# Substitutions in a minibinder against a Burkholderiales lyase containing HEAT-repeat domain protein

The target, a lyase containing HEAT-repeat domain protein from Burkholderiales: MQEADNSKIRDLLWLNLQESEDDVRGEALMGLAFRKDKRIIPVLLELLDDDCRIFELNAAESIASPLLLERLNTIEKSVAGDDSIDSYWYRCLVDAIAKCSHTHIQEQPSLLGT

The starting binder: SSKAALLYLLYLNGRLSAEELGLSEEEFEEKKAEVDRLVESGESVSSAFRRVFGEYFPFFSFPRRR

Backbone model:
Amino acid sequence: MQEADNSKIRDLLWLNLQESEDDVRGEALMGLAFRKDKRIIPVLLELLDDDCRIFELNAAESIASPLLLERLNTIEKSVAGDDSIDSYWYRCLVDAIAKCSHTHIQEQPSLLGT
Amino acid sequence: SSKAALLYLLYLNGRLSAEELGLSEEEFEEKKAEVDRLVESGESVSSAFRRVFGEYFPFFSFPRRR
Repeated sequence: MQEADNSKIRDLLWLNLQESEDDVRGEALMGLAFRKDKRIIPVLLELLDDDCRIFELNAAESIASPLLLERLNTIEKSVAGDDSIDSYWYRCLVDAIAKCSHTHIQEQPSLLGT
Repeated sequence: SSKAALLYLLYLNGRLSAEELGLSEEEFEEKKAEVDRLVESGESVSSAFRRVFGEYFPFFSFPRRR
């Protein structure tokens, strides 16, 4: 269940994506993702890579958009089997892929089944 | 300030904990209810939050860790 959600709150969160403090930007991103604000999808596509923060992975999991799957899967391929990758970070990546995949299946189940 | 902004965003997202502010769960719930009453009386959420929780900001450690 999401906390308060209205256009004023989303505008505030959006403005905080430009803040200088990393934790403030990350929390703003999380807040927009929790509220399913699809404007963050292009932002996530720019930020997601094999060295991104936990914030980006958690936001991808929360927004749960199939539009992120190609990028997330590319990241997973690049880090698969790399023992230097933090295990918690990798779990967050896998969780994001799982959530985006479940949304994709729900939206287009006939394309994946018989 | 950046601390105040972070705390407010954490609050809006339901991710601010009583422990982070040095409050008991009962105290935290009472403070949240006070914010709600101020908002019902016409005060903005941000103003109400800062007025009710501002004295506890020094207990918050910044930056947050995983």

Every structure and binding effect described here is predicted by computation rather than measured.

## Candidate 1: Leu9Gln/Leu10Gly/Arg15His

The starting binder is the first template, the design on which candidates are built. Its Leu9 lies against target Asn16, Glu27 and Ala28, Leu10 meets Glu27, and Arg15 forms a salt bridge with Glu27 while touching target Phe34.

The predicted loss is large, and the template stays. No reliable binding arrangement emerges, perhaps because hydrophobic packing and charge pairing are disturbed together.

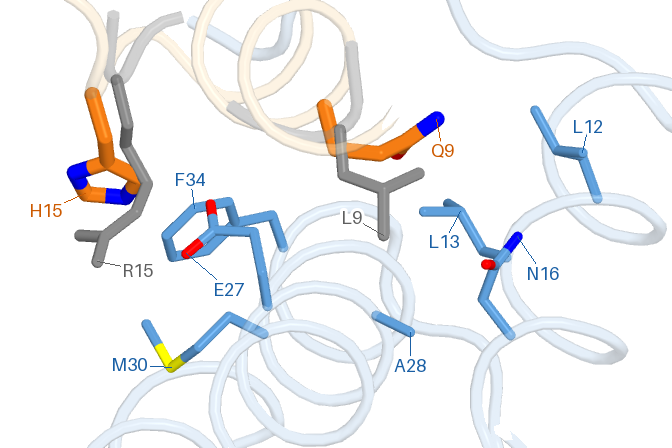
Leu9Gln and Arg15His are overlaid on the template's pose, with old side chains gray, new ones orange and target residues, including Asn16, Glu27 and Phe34, blue. Dashes in these pictures mark polar contacts in a single prediction; a bond that most other predictions lack is treated as absent in the text.

## Candidate 2: Ser47Ala

Ser47, in the binder's third helix, makes no lasting contact with the target. The modelled interaction is essentially unchanged, so serine stays. Alanine makes no lasting contact either, which probably explains the indifference.

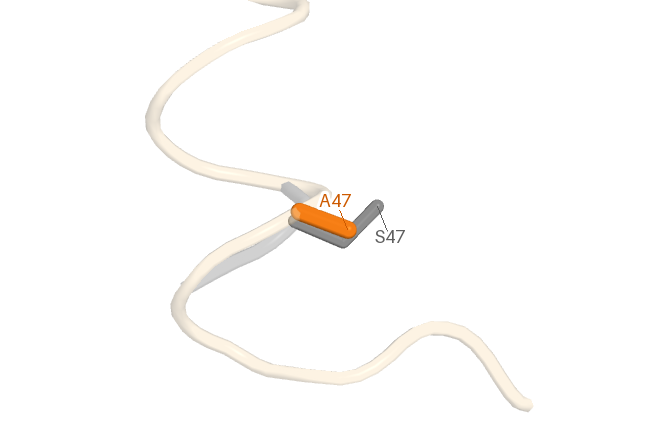
Ser47Ala is shown, with no target residue near enough to draw.

## Candidate 3: Leu6Ile/Asn13Tyr/Phe62Ile

Binder Leu6 rests on target Asp23, Val24 and Glu27, and binder Phe62 on target Glu21. Binder Asn13 hydrogen-bonds to target Glu27 and Arg35 and touches Phe34.

The modelled interaction gets far weaker, and the candidate is dropped. Its position on the target is uncertain. Tyrosine may be too bulky for the asparagine's polar site, though the other substitutions could contribute.

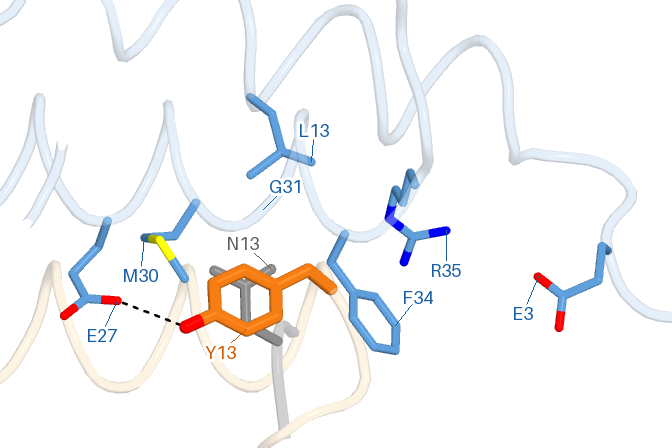
Asn13Tyr appears with target Glu27, Phe34 and Arg35.

## Candidate 4: Ala5Thr

Ala5, in the binder's first helix, sits against target Val24. The substitution brings a predicted gain, and this candidate becomes the template. Threonine only brushes target Asn16 and Val24, so the contacts offer no clear explanation.

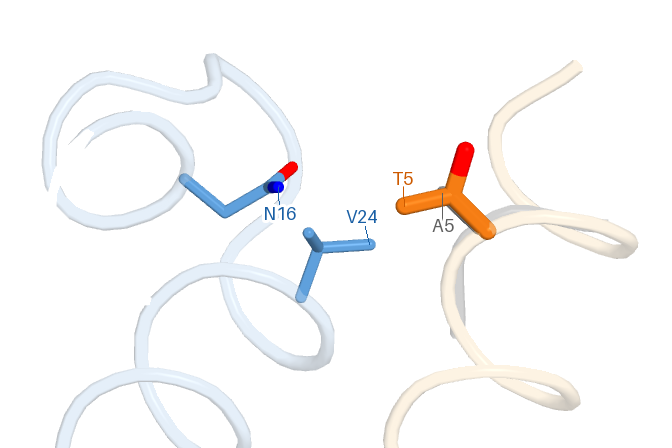
Ala5Thr is shown beside target Asn16 and Val24.

## Candidate 5: Ser2Lys/Leu9Gly/Arg15Tyr

Binder Ser2 touches target Glu21, and Arg15 pairs with target Glu27. In this template, Leu9 reaches target Leu12 as well as Asn16, Glu27 and Ala28.

A large predicted loss leaves the template in place. The binder cannot be positioned reliably. Glycine removes a packing side chain and tends to loosen helices, while tyrosine cannot form a salt bridge; either could matter.

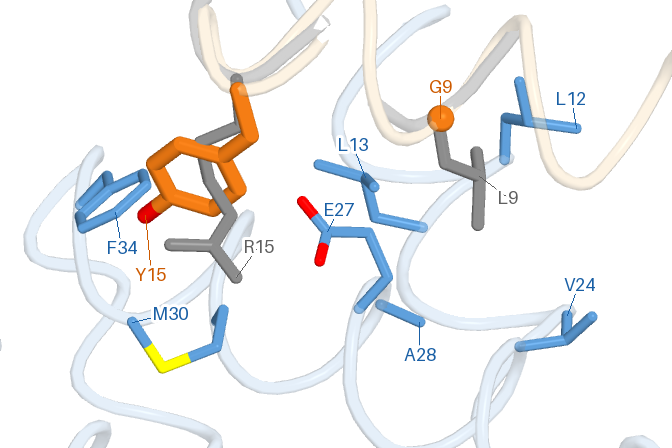
Arg15Tyr and Leu9Gly are overlaid on the template's pose near target Leu12, Glu27 and Phe34.

## Candidate 6: Thr5Leu/Ala33Ser/Pro63Ala

Binder Thr5 grazes target Asn16 and Val24, and Pro63 grazes target Glu21 and Asp23. Ala33, in the binder's second helix, has no steady target partner.

The modelled interaction gets weaker, so none is kept. Leucine packs against target Asn16, Glu19 and Val24, while neither Ser33 nor Ala63 holds a contact. Added packing is therefore no guarantee of improvement: leucine may suit its partly polar neighbours poorly, or the cost may lie in the other substitutions.

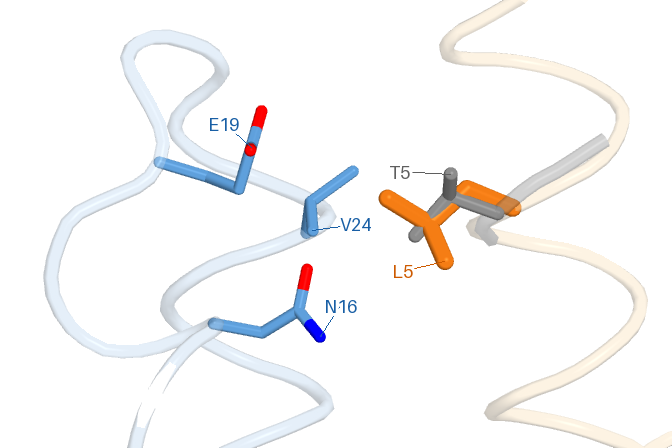
Thr5Leu appears with target Asn16, Glu19 and Val24.

## Candidate 7: Leu9Lys/Arg15Lys/Arg65Lys

Binder Leu9 nestles among target Leu12, Asn16, Glu27 and Ala28. Arg15 meets target Glu27 and Phe34, and Arg65 skims target Asp23 and Phe55.

This candidate is set aside with a large predicted loss and no dependable pose. Lysine preserves the charge at positions 15 and 65, so the likelier costs are burying a charge at position 9 or losing arginine's flat, hydrogen-bonding tip.

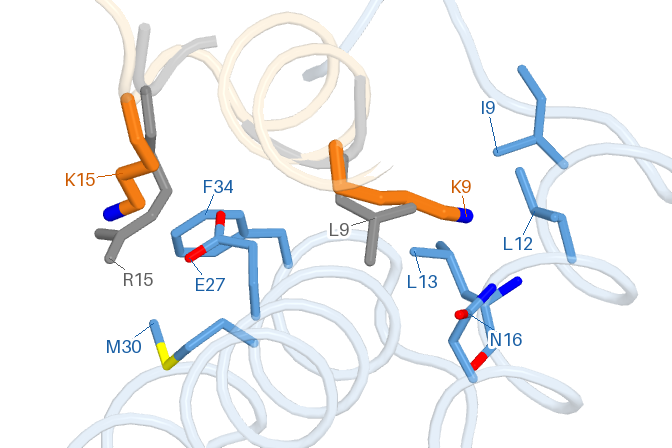
Leu9Lys and Arg15Lys are overlaid on the template's pose near target Asn16, Glu27 and Phe34.

## Candidate 8: Arg15His

Arg15, in the loop after the binder's first helix, lies along target Glu27 and Phe34 and pairs with the glutamate's charge. Replacing it makes the modelled interaction much weaker, and arginine stays.

Histidine hydrogen-bonds to target Glu27, but the salt bridge is gone, and neither it nor binder Asn13 packs against Phe34. This single substitution suggests that the site needs arginine's reach and charge, which the shorter, mostly neutral histidine lacks.

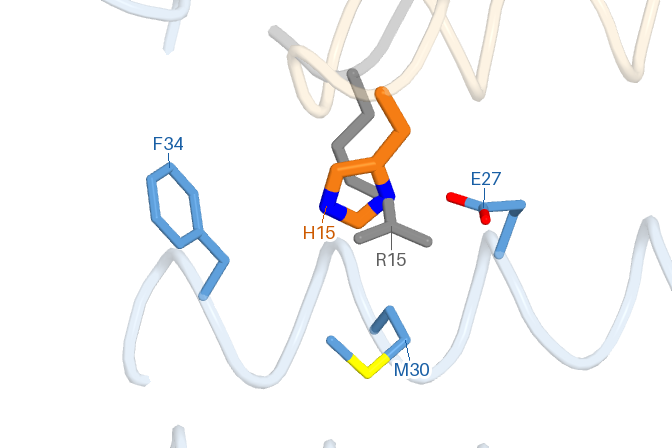
Arg15His is shown with target Glu27, Met30 and Phe34.

## Candidate 9: Tyr8Leu/Glu19Ser/Val45Tyr

Binder Tyr8 leans on target Leu12. The binder's Glu19, in a loop, and Val45, in the third helix, have no persistent target contact. Together the substitutions give a predicted gain, and all enter the template.

Leu8 keeps the contact with target Leu12, and Ser19 remains unengaged. Tyr45 now hydrogen-bonds to target Asn6 and packs against Ile9. Its long, hydroxyl-tipped side chain plausibly widens the interface, although the credit cannot be assigned to any one substitution.

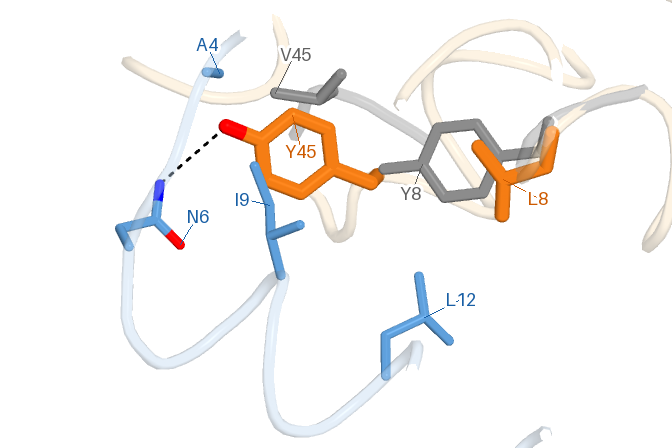
Val45Tyr and Tyr8Leu appear with target Ala4, Asn6, Ile9 and Leu12.

## Candidate 10: Leu9Arg/Arg15Met/Tyr45Lys

Binder Leu9 contacts target Asn16, Glu27 and Ala28; Arg15 engages target Glu27 and Phe34; and Tyr45 reaches target Asn6 and Ile9.

The modelled interaction weakens sharply, and the template stands. No convincing pose is found. Moving arginine from position 15 to 9 apparently fails to preserve the interface, though losing the tyrosine clouds the comparison.

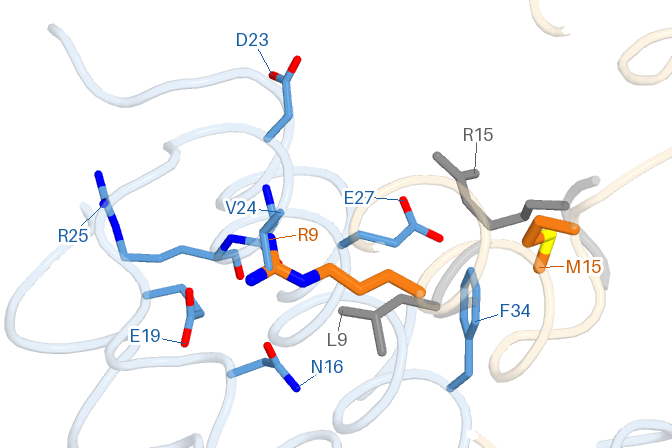
Leu9Arg and Arg15Met are overlaid on the template's pose near target Asn16, Glu27 and Phe34.

## Candidate 11: Tyr11Glu

Tyr11, in the binder's first helix, makes only glancing contact with target Glu3. The predicted loss is large, so tyrosine is retained.

Glu11 has no steady target contact, and binder Tyr45 loses its hydrogen bond to target Asn6. The ring at position 11 may support the binder's own packing, or the acidic target may repel the new charge. A small direct contact need not mean a small role.

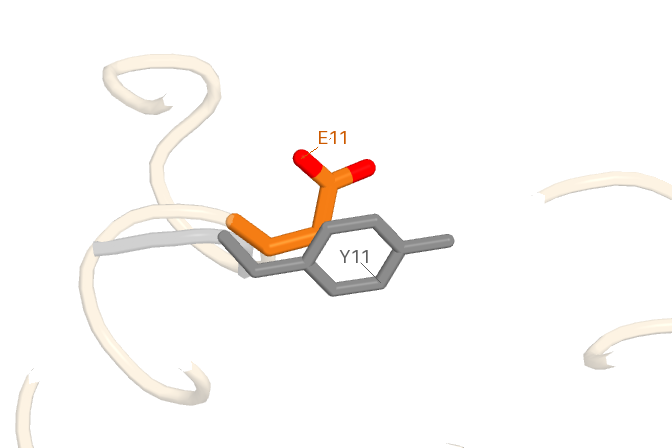
Tyr11Glu is shown, with no target residue close enough to include.

## Candidate 12: Asn13Ile

Binder Asn13 hydrogen-bonds to the backbone and side chain of target Glu27 and to Arg35, and also touches Phe34. With isoleucine the modelled interaction is far weaker, and the substitution is discarded.

The binding arrangement becomes uncertain. Isoleucine's side chain can neither donate nor accept hydrogen bonds, which probably leaves these polar partners unsatisfied.

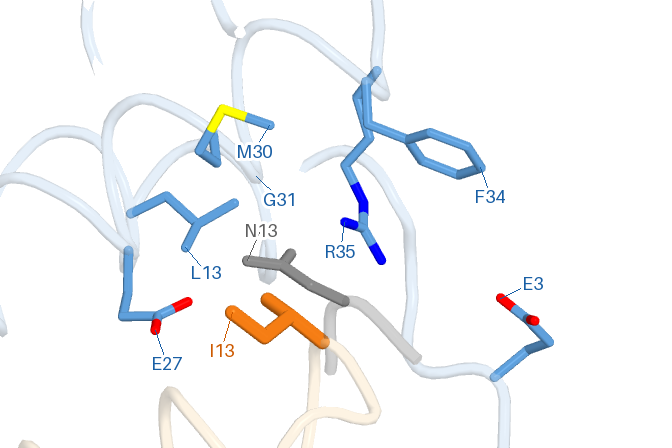
Asn13Ile appears among target Glu27, Gly31, Phe34 and Arg35.

## Candidate 13: Leu12Asp/Arg15Tyr/Glu43Met

Binder Leu12 rests on target Ile9, and its backbone hydrogen-bonds to target Arg35. Arg15 supplies the salt bridge to target Glu27, and Glu43 just reaches target Lys8.

The result is a large predicted loss, and nothing carries forward. With no trustworthy pose, the cause is unclear, but an acid beside hydrophobic Ile9 and the missing arginine charge are both plausible.

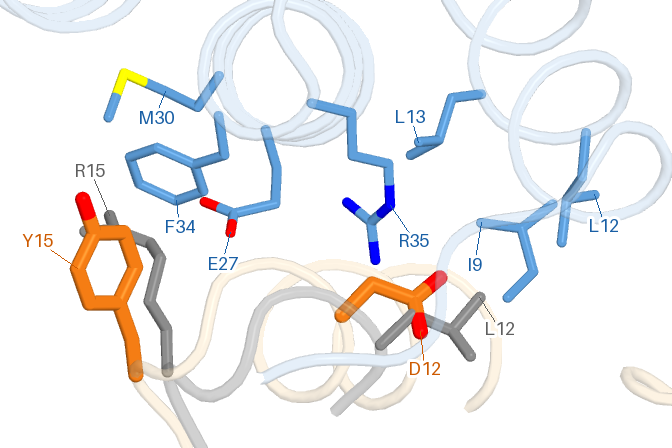
Arg15Tyr and Leu12Asp are overlaid on the template's pose near target Ile9, Glu27 and Arg35.

## Candidate 14: Leu10Tyr

Binder Leu10 flanks target Glu27. Tyrosine produces a predicted loss, so leucine remains.

The ring still meets Glu27, and binder Tyr45 gains contact with target Lys8, but binder Arg15 no longer lies against target Phe34. The extra bulk may nudge the arginine out of its preferred position.

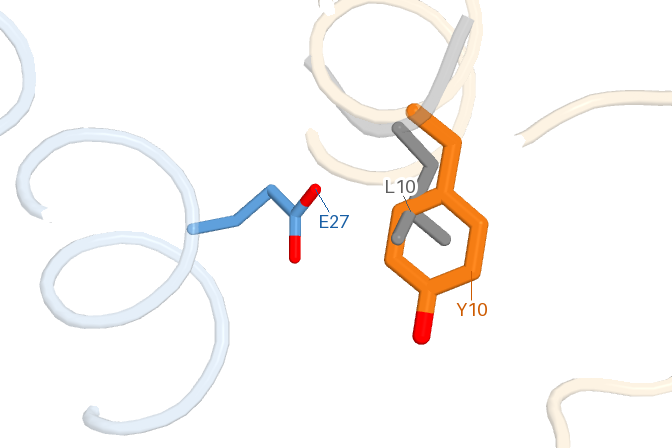
Leu10Tyr is shown next to target Glu27.

## Candidate 15: Phe62Tyr

In this template, Phe62 in the binder's tail lightly touches target Asp23. Predicted binding stays about level, and the template is kept.

Tyrosine makes the same faint contact. Binder Tyr45 loses its hydrogen bond to target Asn6, suggesting that this bond alone is not decisive.

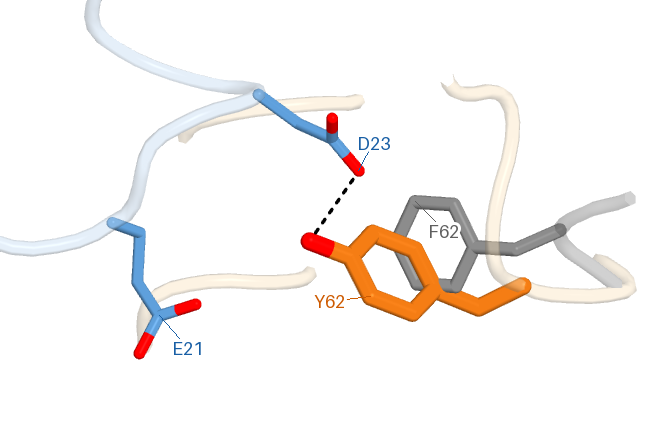
Phe62Tyr appears with target Glu21 and Asp23.

## Candidate 16: Leu6Phe/Leu10Met/Leu12Gly

Along the binder's first helix, Leu6 covers target Asp23, Val24 and Glu27, Leu10 meets Glu27, and Leu12 engages target Ile9 and Arg35. The modelled interaction gets much weaker, and the leucines stay.

Phe6 keeps target Asp23 and Glu27 but loses Val24, while Met10 still meets Glu27. Gly12 retains the backbone hydrogen bond to target Arg35 but loses Ile9. Binder Asn13 also leaves target Phe34, and Tyr45 loses its bond to target Asn6. Poorer hydrophobic fit is a likely cause, though no substitution is isolated.

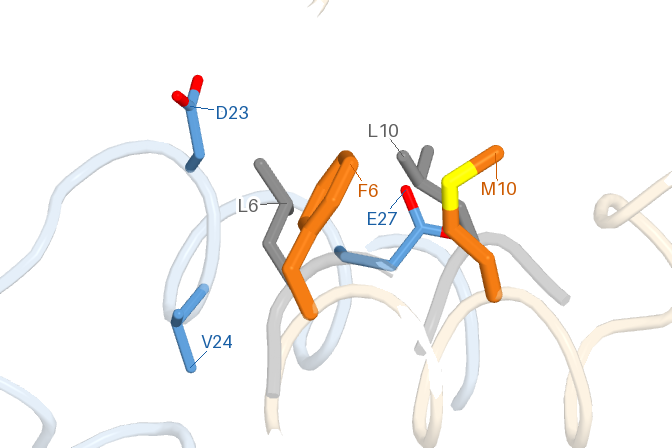
Leu6Phe and Leu10Met are shown with target Asp23, Val24 and Glu27.

## Candidate 17: Asn13Lys

Binder Asn13 links target Glu27 and Arg35 through hydrogen bonds, beside Phe34. Lysine brings a large predicted loss and is not adopted.

No reliable pose results. Lysine could in principle pair with the glutamate, but it cannot accept hydrogen bonds and may repel Arg35. Taken with isoleucine and tyrosine, this points to a site that needs a compact amide.

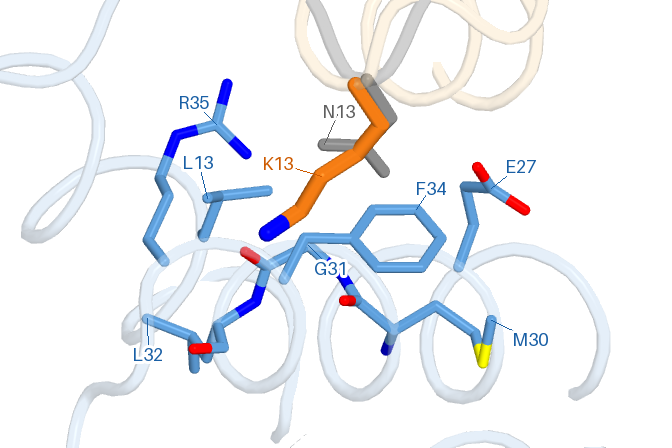
Asn13Lys is overlaid on the template's pose near target Glu27, Phe34 and Arg35.

## The final design and what the predictions favor

The best design is candidate 9, which carries Ala5Thr/Tyr8Leu/Glu19Ser/Val45Tyr. It shows a large predicted gain over the start, with a confidently modelled interface.

Final sequence: SSKATLLLLLYLNGRLSASELGLSEEEFEEKKAEVDRLVESGESYSSAFRRVFGEYFPFFSFPRRR

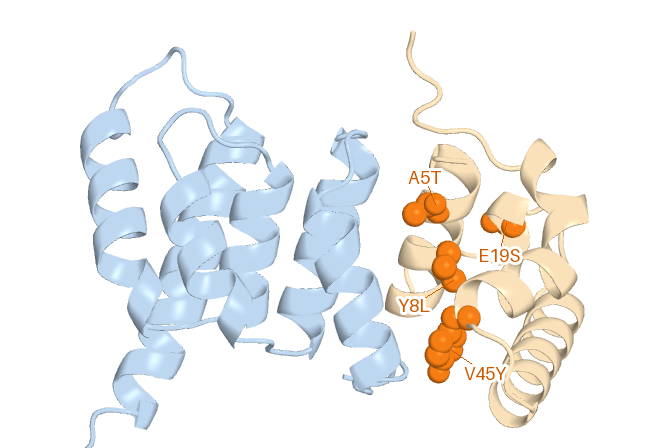
The final complex shows the target in pale blue and the binder in pale orange, with side chains that differ from the start as orange spheres.

The predictions favor a binder whose first helix and following loop surround target Glu27. The clearest requirements are a compact amide at binder position 13, bridging target Glu27 and Arg35, and arginine at 15, pairing with Glu27 and lying against target Phe34. Binder leucines at 6, 9, 10 and 12 supply the surrounding packing, although only position 10 is tested alone. Threonine at 5 and tyrosine at 11 are preferred despite their modest contacts. Tyrosine at 45, reaching target Asn6 and Ile9, is favored in combination with binder Leu8 and Ser19.

The predictions argue against replacing binder Asn13 or Arg15, placing an acid at 11 or putting tyrosine at 10. On the evidence of combined substitutions, they also disfavor charge or glycine at 9 and 12. Conservative changes at 47 and 62 make little predicted difference.